# A minibinder against a sulfurtransferase

The starting design is a 75-residue minibinder that lays three strands and its tail across the helices and loops of a sulfurtransferase.

Target sequence: MSKSITIEGREIPLDKEGYLRNLDDWSPAVAEYMATSEDIDLTEAHWEVLRLLQDFYRQFELSPAMRPLVKYVGQQLGADKGRSIYLMQLFPPSPARVASKIAGLPKPTNCL

Starting binder sequence: QEAFEFVKVVRENGRVALYVLRNGKWELVYASPRSIRHVQVSPKGRPLIFEVQEGGRRTLNFFDATDGKKPRVIQ

Predicted structure:
């Protein structure tokens, strides 16, 4: 099963759900492609969350599910942004899944 | 370093305790008189994160056996 996209002349392999197979293939252009496929126009508000997720993954080696994501956003960006409704407005219909995909990170695993 | 073979949260002796199974042995990660919630394990089988509520605070915590013996609060 072979799925790929071409971004800036590069063939970039994706899994069947559209996530990067190799996380090092990520670039801002890949992020724009992923966002467009989710019907999202990226703004500075989106980019700050995406960078936060990438920093989280670099530090903790996982993509946070919704509840940890909300908590972490609140800690780093302020309580007014650490709300499910805020993240839902930015990354519908599933903020943890959608933001992780656009950030070039693995699909979040479920919480226990 | 070895992945966590299994992860569980149990109520015992008036507390909630998070355990990991590693190298065939159960290790206590954290115990709380109130709650441990939203435990999430990396797809690679470790590390993990979890939420604790104590003393009116909610903290997100990180645990990786390579990084030491006790969880650290994610600041």
């Amino acid at each position: 099963m072979s799925k790929s996209i071409t971004i800036e002349g590069r063939e970039i392999p994706l899994d069947k759900e559209g996530y990067l197979r190799n996380l090092d293939d990520w670039s801002p252009a890949v992020a724009e492609y992923m966002a467009t496929s989710e019907d999202i126009d990226l703004t500075e508000a989106h980019w700050e969350v995406l960078r936060l997720l990438q920093d989280f993954y670099r530090q903790f080696e996982l993509s946070p599910a919704m509840r940890p994501l909300v908590k972490y956003v609140g800690q780093q960006l302020g309580a007014d942004k650490g709300r499910s409704i805020y993240l839902m407005q930015l990354f519908p219909p599933s903020p943890a899944r959608v933001a992780s995909k656009i950030a070039g990170l693995p699909k979040p695993t479920n919480c226990l | 370093q070895e992945a966590f073979e299994f992860v569980k949260v149990v109520r015992e002796n008036g507390r909630v305790a998070l355990y990991v199974l590693r190298n065939g042995k159960w290790e206590l990660v954290y115990a709380s008189p109130r709650s441990i919630r939203h435990v999430q394990v990396s797809p690679k089988g470790r590390p993990l994160i979890f939420e604790v509520q104590e003393g009116g605070r909610r903290t997100l915590n990180f645990f990786d056996a390579t990084d030491g013996k006790k969880p650290r609060v994610i600041q």

Binder Gln40 hydrogen-bonds to the backbone of target Ser63, Ala65 and Thr109, while binder Val39 pairs backbones with target Leu112. Binder Ile49, Leu60, Phe62 and Ile74 cover a hydrophobic patch formed by target Phe56, Phe60, Leu62, Pro68 and Tyr72.

Nothing here is measured: all structures and effects on binding are a model's predictions. Each step makes substitutions in the baseline, the best binder so far.

## Step 1: glutamine 40 to serine, proline 43 to leucine, threonine 59 to aspartate

Binder Gln40 bonds to two target loops, Pro43 rests on target Thr109, and Thr59 grazes target Lys71. What follows from replacing all three?

Prediction: The modelled interface deteriorates sharply, leaving no reliable placement. Serine may be too short to bridge the loops, though the other substitutions could contribute.

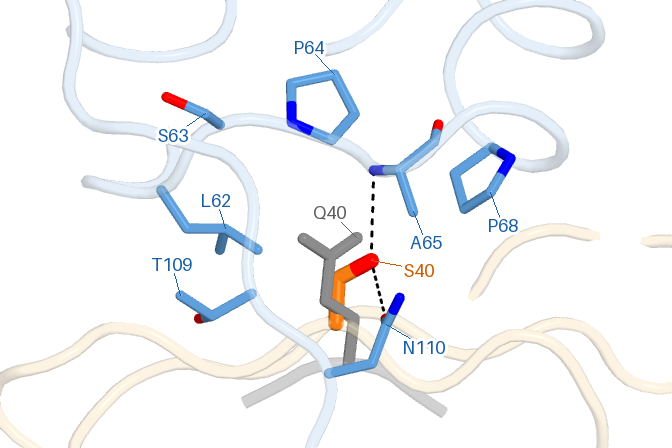
Glutamine 40 (gray) to serine (orange), with target residues including Ser63, Ala65 and Thr109 in blue. These views use one predicted model apiece and draw its polar contacts as dashes; the description keeps to bonds found in a majority of the models.

## Step 2: valine 29 to leucine, arginine 37 to lysine, proline 47 to phenylalanine

Binder Pro47 lies against target Glu61, while Val29 and Arg37 make no lasting contact. How does this variant compare?

Prediction: It is superior by the score and becomes the baseline. Phe47 meets target Phe60 as well as Glu61, Lys37 brushes target Leu112, and binder His38 gains a backbone bond there, although some contacts with target Thr109 disappear. Aromatic packing is a plausible cause, but is not tested alone.

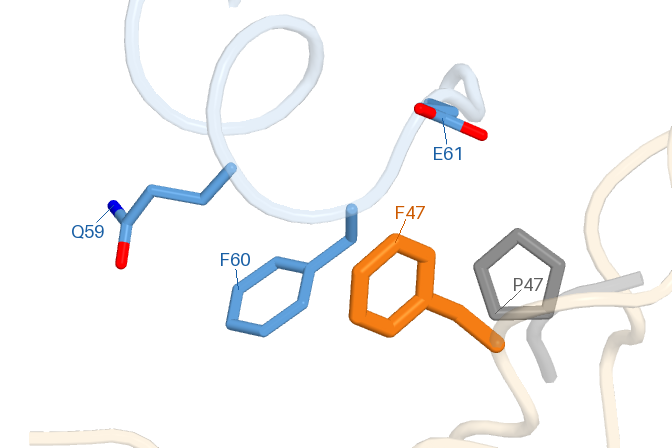
Proline 47 to phenylalanine, beside target Gln59, Phe60 and Glu61.

## Step 3: valine 39 to phenylalanine, glutamine 40 to threonine

Binder Val39 pairs with target Leu112, next to the hydrogen bonds of Gln40. What happens when both change?

Prediction: The variant is far inferior by the score and has no dependable pose. Threonine probably lacks glutamine's reach, and phenylalanine may crowd the target's terminus.

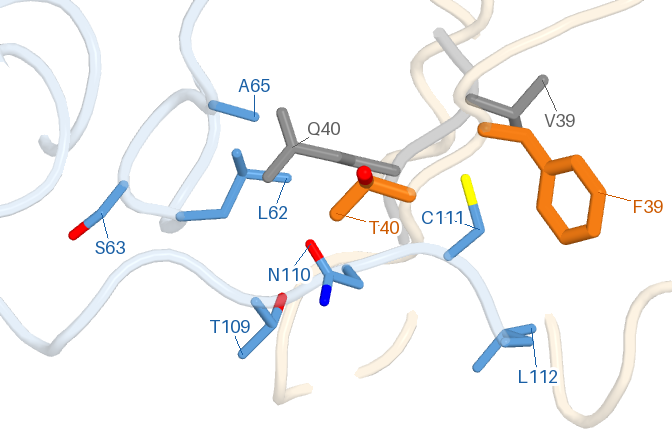
Glutamine 40 to threonine and valine 39 to phenylalanine, near target Ser63, Thr109 and Leu112.

## Step 4: histidine 38 to serine, phenylalanine 47 to tryptophan

Binder His38 touches target Arg67, Pro68 and Leu112; Phe47 touches target Phe60 and Glu61. What comes of shrinking one and enlarging the other?

Prediction: The modelled interface deteriorates. Trp47 adds a bond to the backbone of target Gln59, but Ser38 keeps only Pro68, a loss that may outweigh the gain.

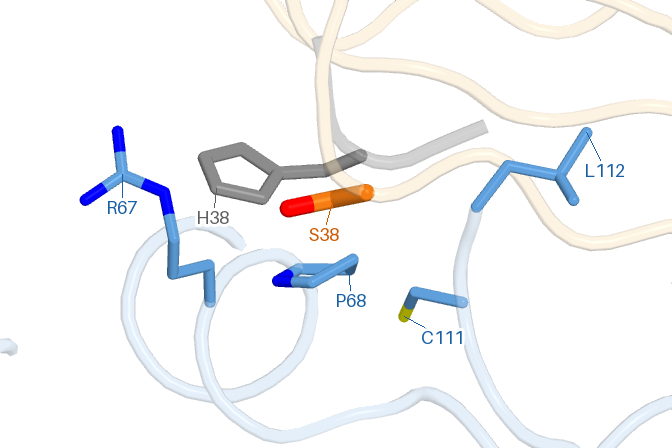
Histidine 38 to serine, with target Arg67, Pro68 and Leu112.

## Step 5: histidine 38 to asparagine, phenylalanine 62 to tyrosine

Binder His38 sits on target Arg67 and Pro68 and bonds to Leu112, while binder Phe62 meets target Phe60. How do an amide and a phenol fare?

Prediction: The modelled interface improves, and both substitutions carry forward. Each new residue keeps its predecessor's contacts, so these do not explain the gain.

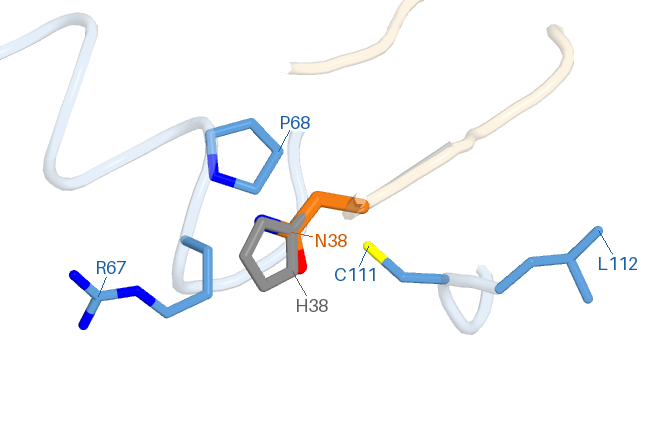
Histidine 38 to asparagine, with target Arg67, Pro68 and Leu112.

## Step 6: tyrosine 30 to proline, proline 33 to aspartate, isoleucine 49 to valine

Of these binder residues, only Ile49 steadily touches the target, at Phe56, Leu62 and Pro68. What is the effect?

Prediction: By the score, the variant is inferior. Val49 trades target Leu62 and Pro68 for Phe60. Reduced packing could be responsible, as could a proline disturbing a binder strand.

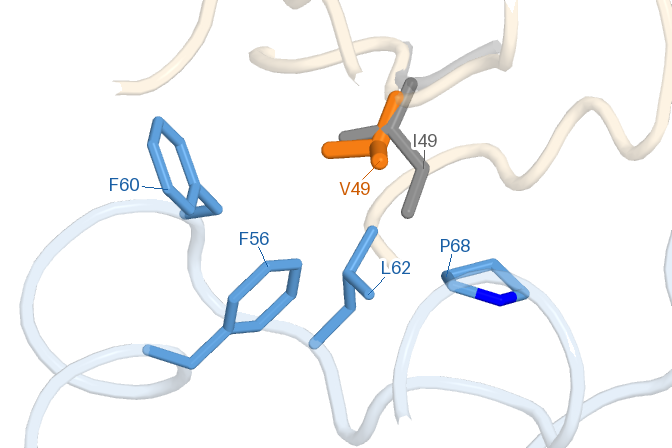
Isoleucine 49 to valine, among target Phe56, Phe60, Leu62 and Pro68.

## Step 7: asparagine 38 to leucine, phenylalanine 47 to leucine

Binder Asn38 contacts target Arg67, Pro68 and Leu112, and Phe47 covers target Phe60 and Glu61. What do two leucines do?

Prediction: The modelled interface deteriorates greatly. Leu38 touches only Leu112, without the backbone bond, and Leu47 meets target Phe60 and Leu62. Binder Gln40 also loses a bond to target Thr109, suggesting that its strand has shifted.

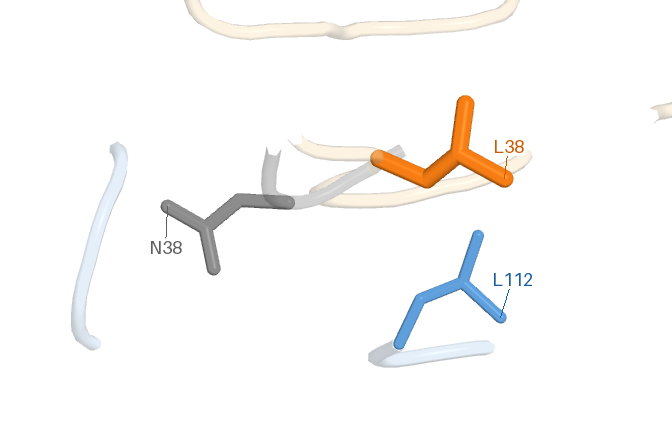
Asparagine 38 to leucine near target Leu112, with the old binder laid onto the new pose.

## Step 8: phenylalanine 47 to tryptophan, isoleucine 49 to valine

Binder Phe47 touches target Phe60 and Glu61, and Ile49 touches target Phe56, Leu62 and Pro68. Does redistributing their bulk matter?

Prediction: The result is inferior by the score. Trp47 finds no new partner, while Val49 again gives up Leu62 and Pro68 for Phe60. The larger ring apparently does not compensate.

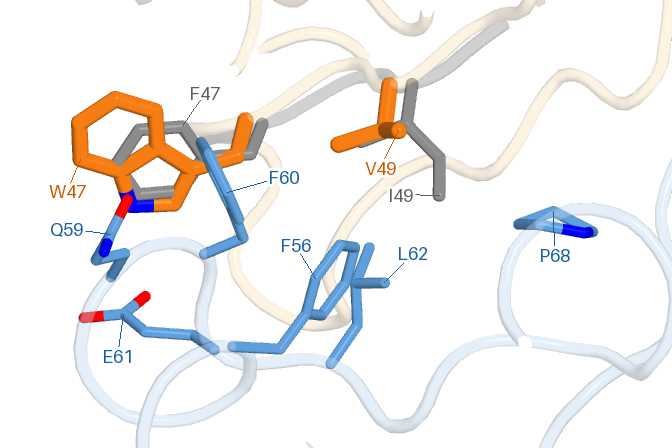
Isoleucine 49 to valine and phenylalanine 47 to tryptophan, against target Phe56, Phe60 and Glu61.

## Step 9: glutamine 40 to leucine, lysine 44 to glutamine, arginine 58 to tryptophan

Binder Gln40 bridges the target loops, Lys44 skims target Glu61, and the Arg58 backbone bonds to target Lys71. How does the complex respond?

Prediction: The modelled interface deteriorates severely, and the binder's placement becomes uncertain. Leucine's side chain cannot hydrogen-bond, which may explain this, although position 40 never changes alone.

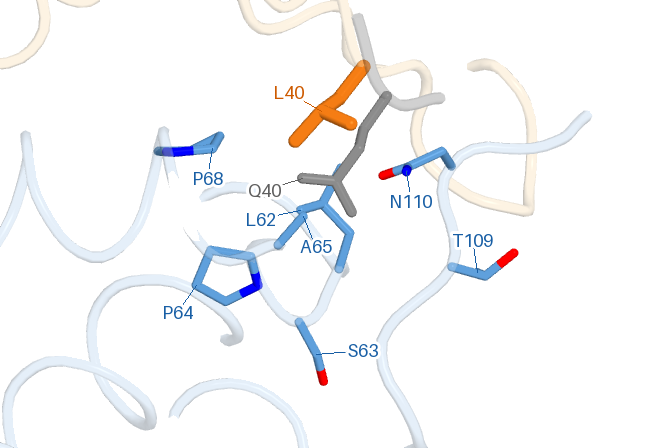
Glutamine 40 to leucine, with target Ser63, Ala65 and Thr109.

## Step 10: asparagine 38 to histidine, phenylalanine 47 to proline

Binder Asn38 meets target Arg67, Pro68 and Leu112; Phe47 meets target Phe60 and Glu61. What if both revert?

Prediction: This design is far inferior by the score. His38 retains only Arg67, and Pro47 scarcely reaches either partner. Losing the aromatic contact probably matters, consistent with step 2.

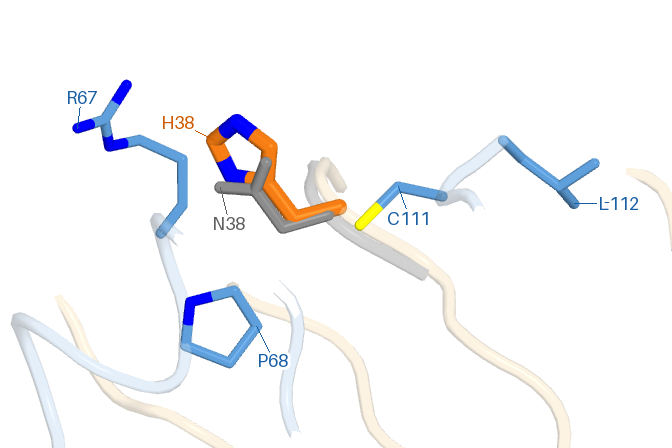
Asparagine 38 to histidine, with target Arg67, Pro68 and Leu112.

## Step 11: proline 43 to isoleucine, tyrosine 62 to methionine

Binder Pro43 grazes target Glu61 and Leu62, and binder Tyr62 leans on target Phe60. How do open-chain replacements compare?

Prediction: The modelled interface deteriorates markedly. Met62 still meets Phe60 and Ile43 skims target Glu61 and Pro106, but binder Gln40 loses a bond to target Thr109 and contact with Cys111. A change in the neighbouring binder loop may unsettle it.

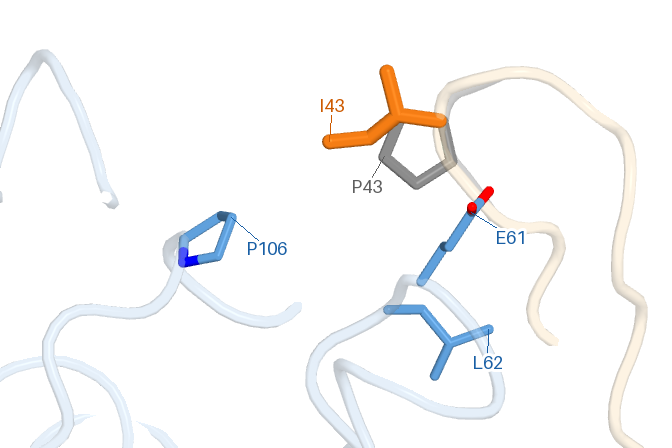
Proline 43 to isoleucine, near target Glu61, Leu62 and Pro106.

## Step 12: leucine 60 to lysine, isoleucine 74 to glutamate

Binder Leu60 covers target Pro68, and Ile74 lies against target Phe56, Phe60 and Tyr72. What does charge do here?

Prediction: The variant is much inferior by the score, with no trustworthy pose. Burying charges against nonpolar rings is probably costly, though the two effects cannot be separated.

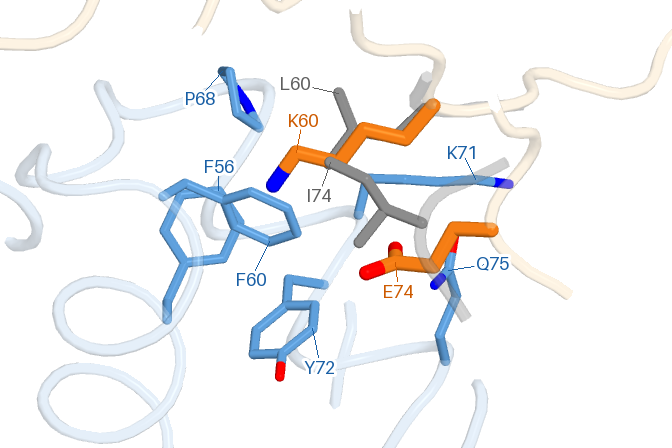
Isoleucine 74 to glutamate and leucine 60 to lysine, laid onto the earlier pose beside target Phe56, Phe60, Pro68 and Tyr72.

## Step 13: proline 43 to tryptophan, tyrosine 62 to tryptophan

Binder Pro43 lightly touches target Glu61 and Leu62, while Tyr62 contacts target Phe60. How do larger rings fare?

Prediction: The modelled interface deteriorates. Trp62 keeps Phe60 and Trp43 brushes Glu61, so the contacts offer no clear reason.

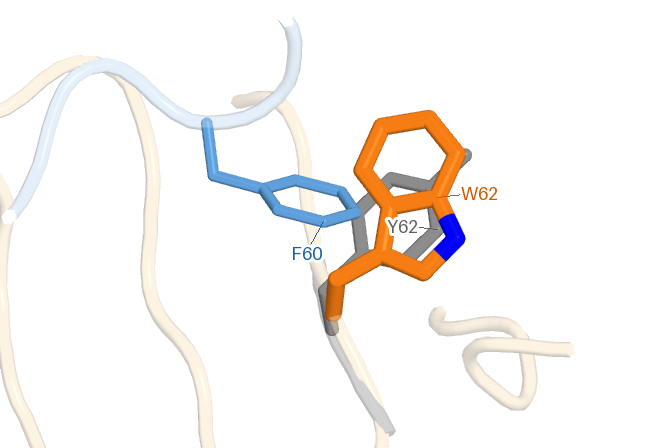
Tyrosine 62 to tryptophan, beside target Phe60.

## Step 14: valine 41 to leucine, glutamate 51 to leucine

Binder Val41 just reaches target Leu62 and Thr109, and Glu51 grazes target Arg67. What changes with leucine at both?

Prediction: The design is superior by the score and becomes the baseline. Leu41 remains peripheral, whereas Leu51 settles against target Arg67 and Lys71. Their long hydrocarbon stems can accept a nonpolar partner, making position 51 the likelier contributor.

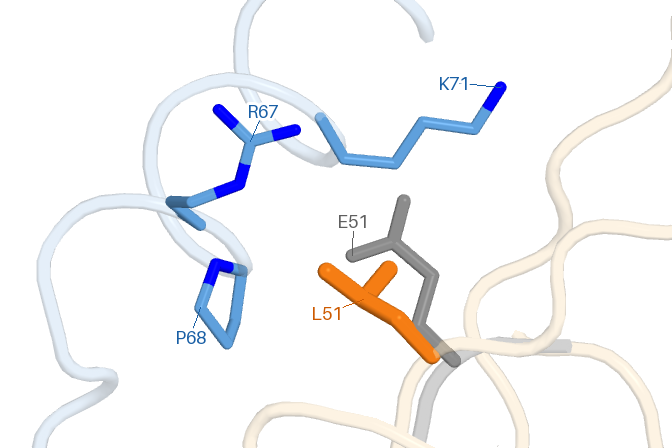
Glutamate 51 to leucine, with target Arg67, Pro68 and Lys71.

## Step 15: proline 43 to lysine, isoleucine 49 to valine

Binder Pro43 skims target Glu61 and Leu62; Ile49 contacts target Phe56, Leu62 and Pro68. How does the new baseline respond?

Prediction: The score is essentially unchanged, and the baseline stays. Lys43 only brushes Glu61. Val49 now keeps Leu62 alongside target Phe56 and Phe60, perhaps explaining why it is tolerated here.

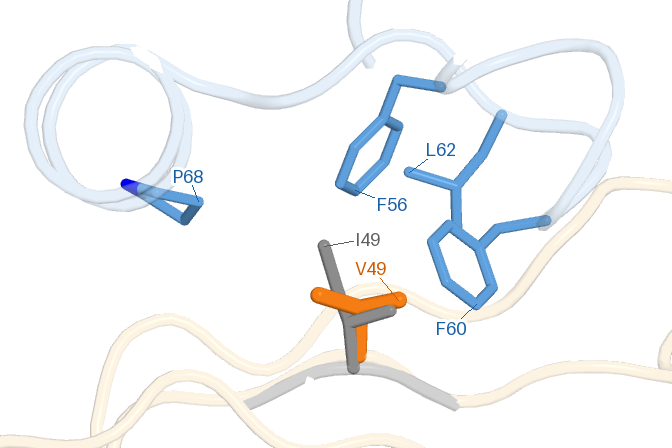
Isoleucine 49 to valine, among target Phe56, Phe60, Leu62 and Pro68.

## Step 16: isoleucine 49 to valine, arginine 58 to valine

Binder Ile49 occupies the hydrophobic patch. Binder Arg58 lies near the like charge of target Arg67 and bonds through its backbone to target Lys71. What do two valines bring?

Prediction: The modelled interface holds about level, so neither is kept. Val49 packs as in step 15, and Val58 preserves the backbone bond. One charge repulsion goes, but binder Lys37 now approaches Arg67, possibly offsetting the relief.

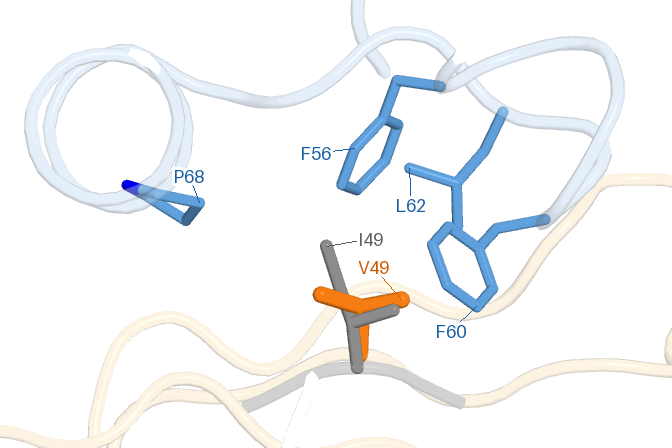
Isoleucine 49 to valine, with target Phe56, Phe60, Leu62 and Pro68.

## The final design and what the target wants

The best design comes from step 14. It is far superior to the start by the score, with a confidently predicted interface, and carries the new residues Leu29, Lys37, Asn38, Leu41, Phe47, Leu51 and Tyr62.

Final binder sequence: QEAFEFVKVVRENGRVALYVLRNGKWELLYASPRSIKNVQLSPKGRFLIFLVQEGGRRTLNYFDATDGKKPRVIQ

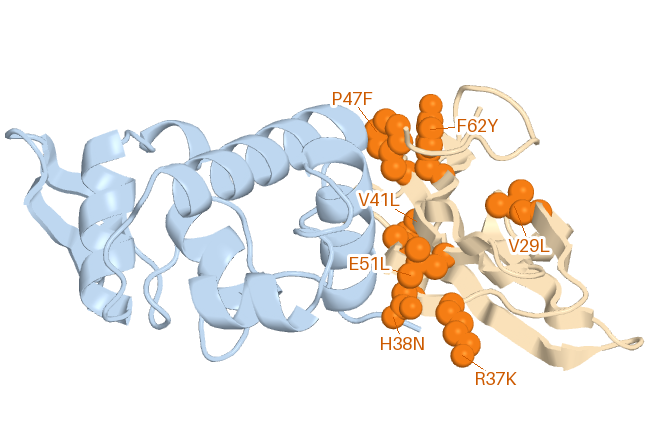
The final complex, with the target pale blue, the binder pale orange and side chains that differ from the start as orange spheres.

The predictions favor a polar anchor beside a hydrophobic face. The anchor is binder Gln40, whose long amide side chain bridges the target loops. Asn38 and Val39 support it by pairing backbones with target Leu112.

On the hydrophobic face, they favor binder Phe47 and Tyr62 as aromatic partners for target Phe60, aliphatic residues at binder positions 49, 60 and 74 over the nonpolar patch, and Leu51 against target Arg67 and Lys71. Valine at 49 appears tolerable in some settings, and position 58 seems to contribute mainly through its backbone.

Because substitutions come in groups, individual preferences remain inferences. Within that limit, the predictions argue against replacing binder Gln40, placing charges at 60 and 74, using serine or leucine at 38, removing the aromatic ring at 47 or 62, or enlarging either to tryptophan.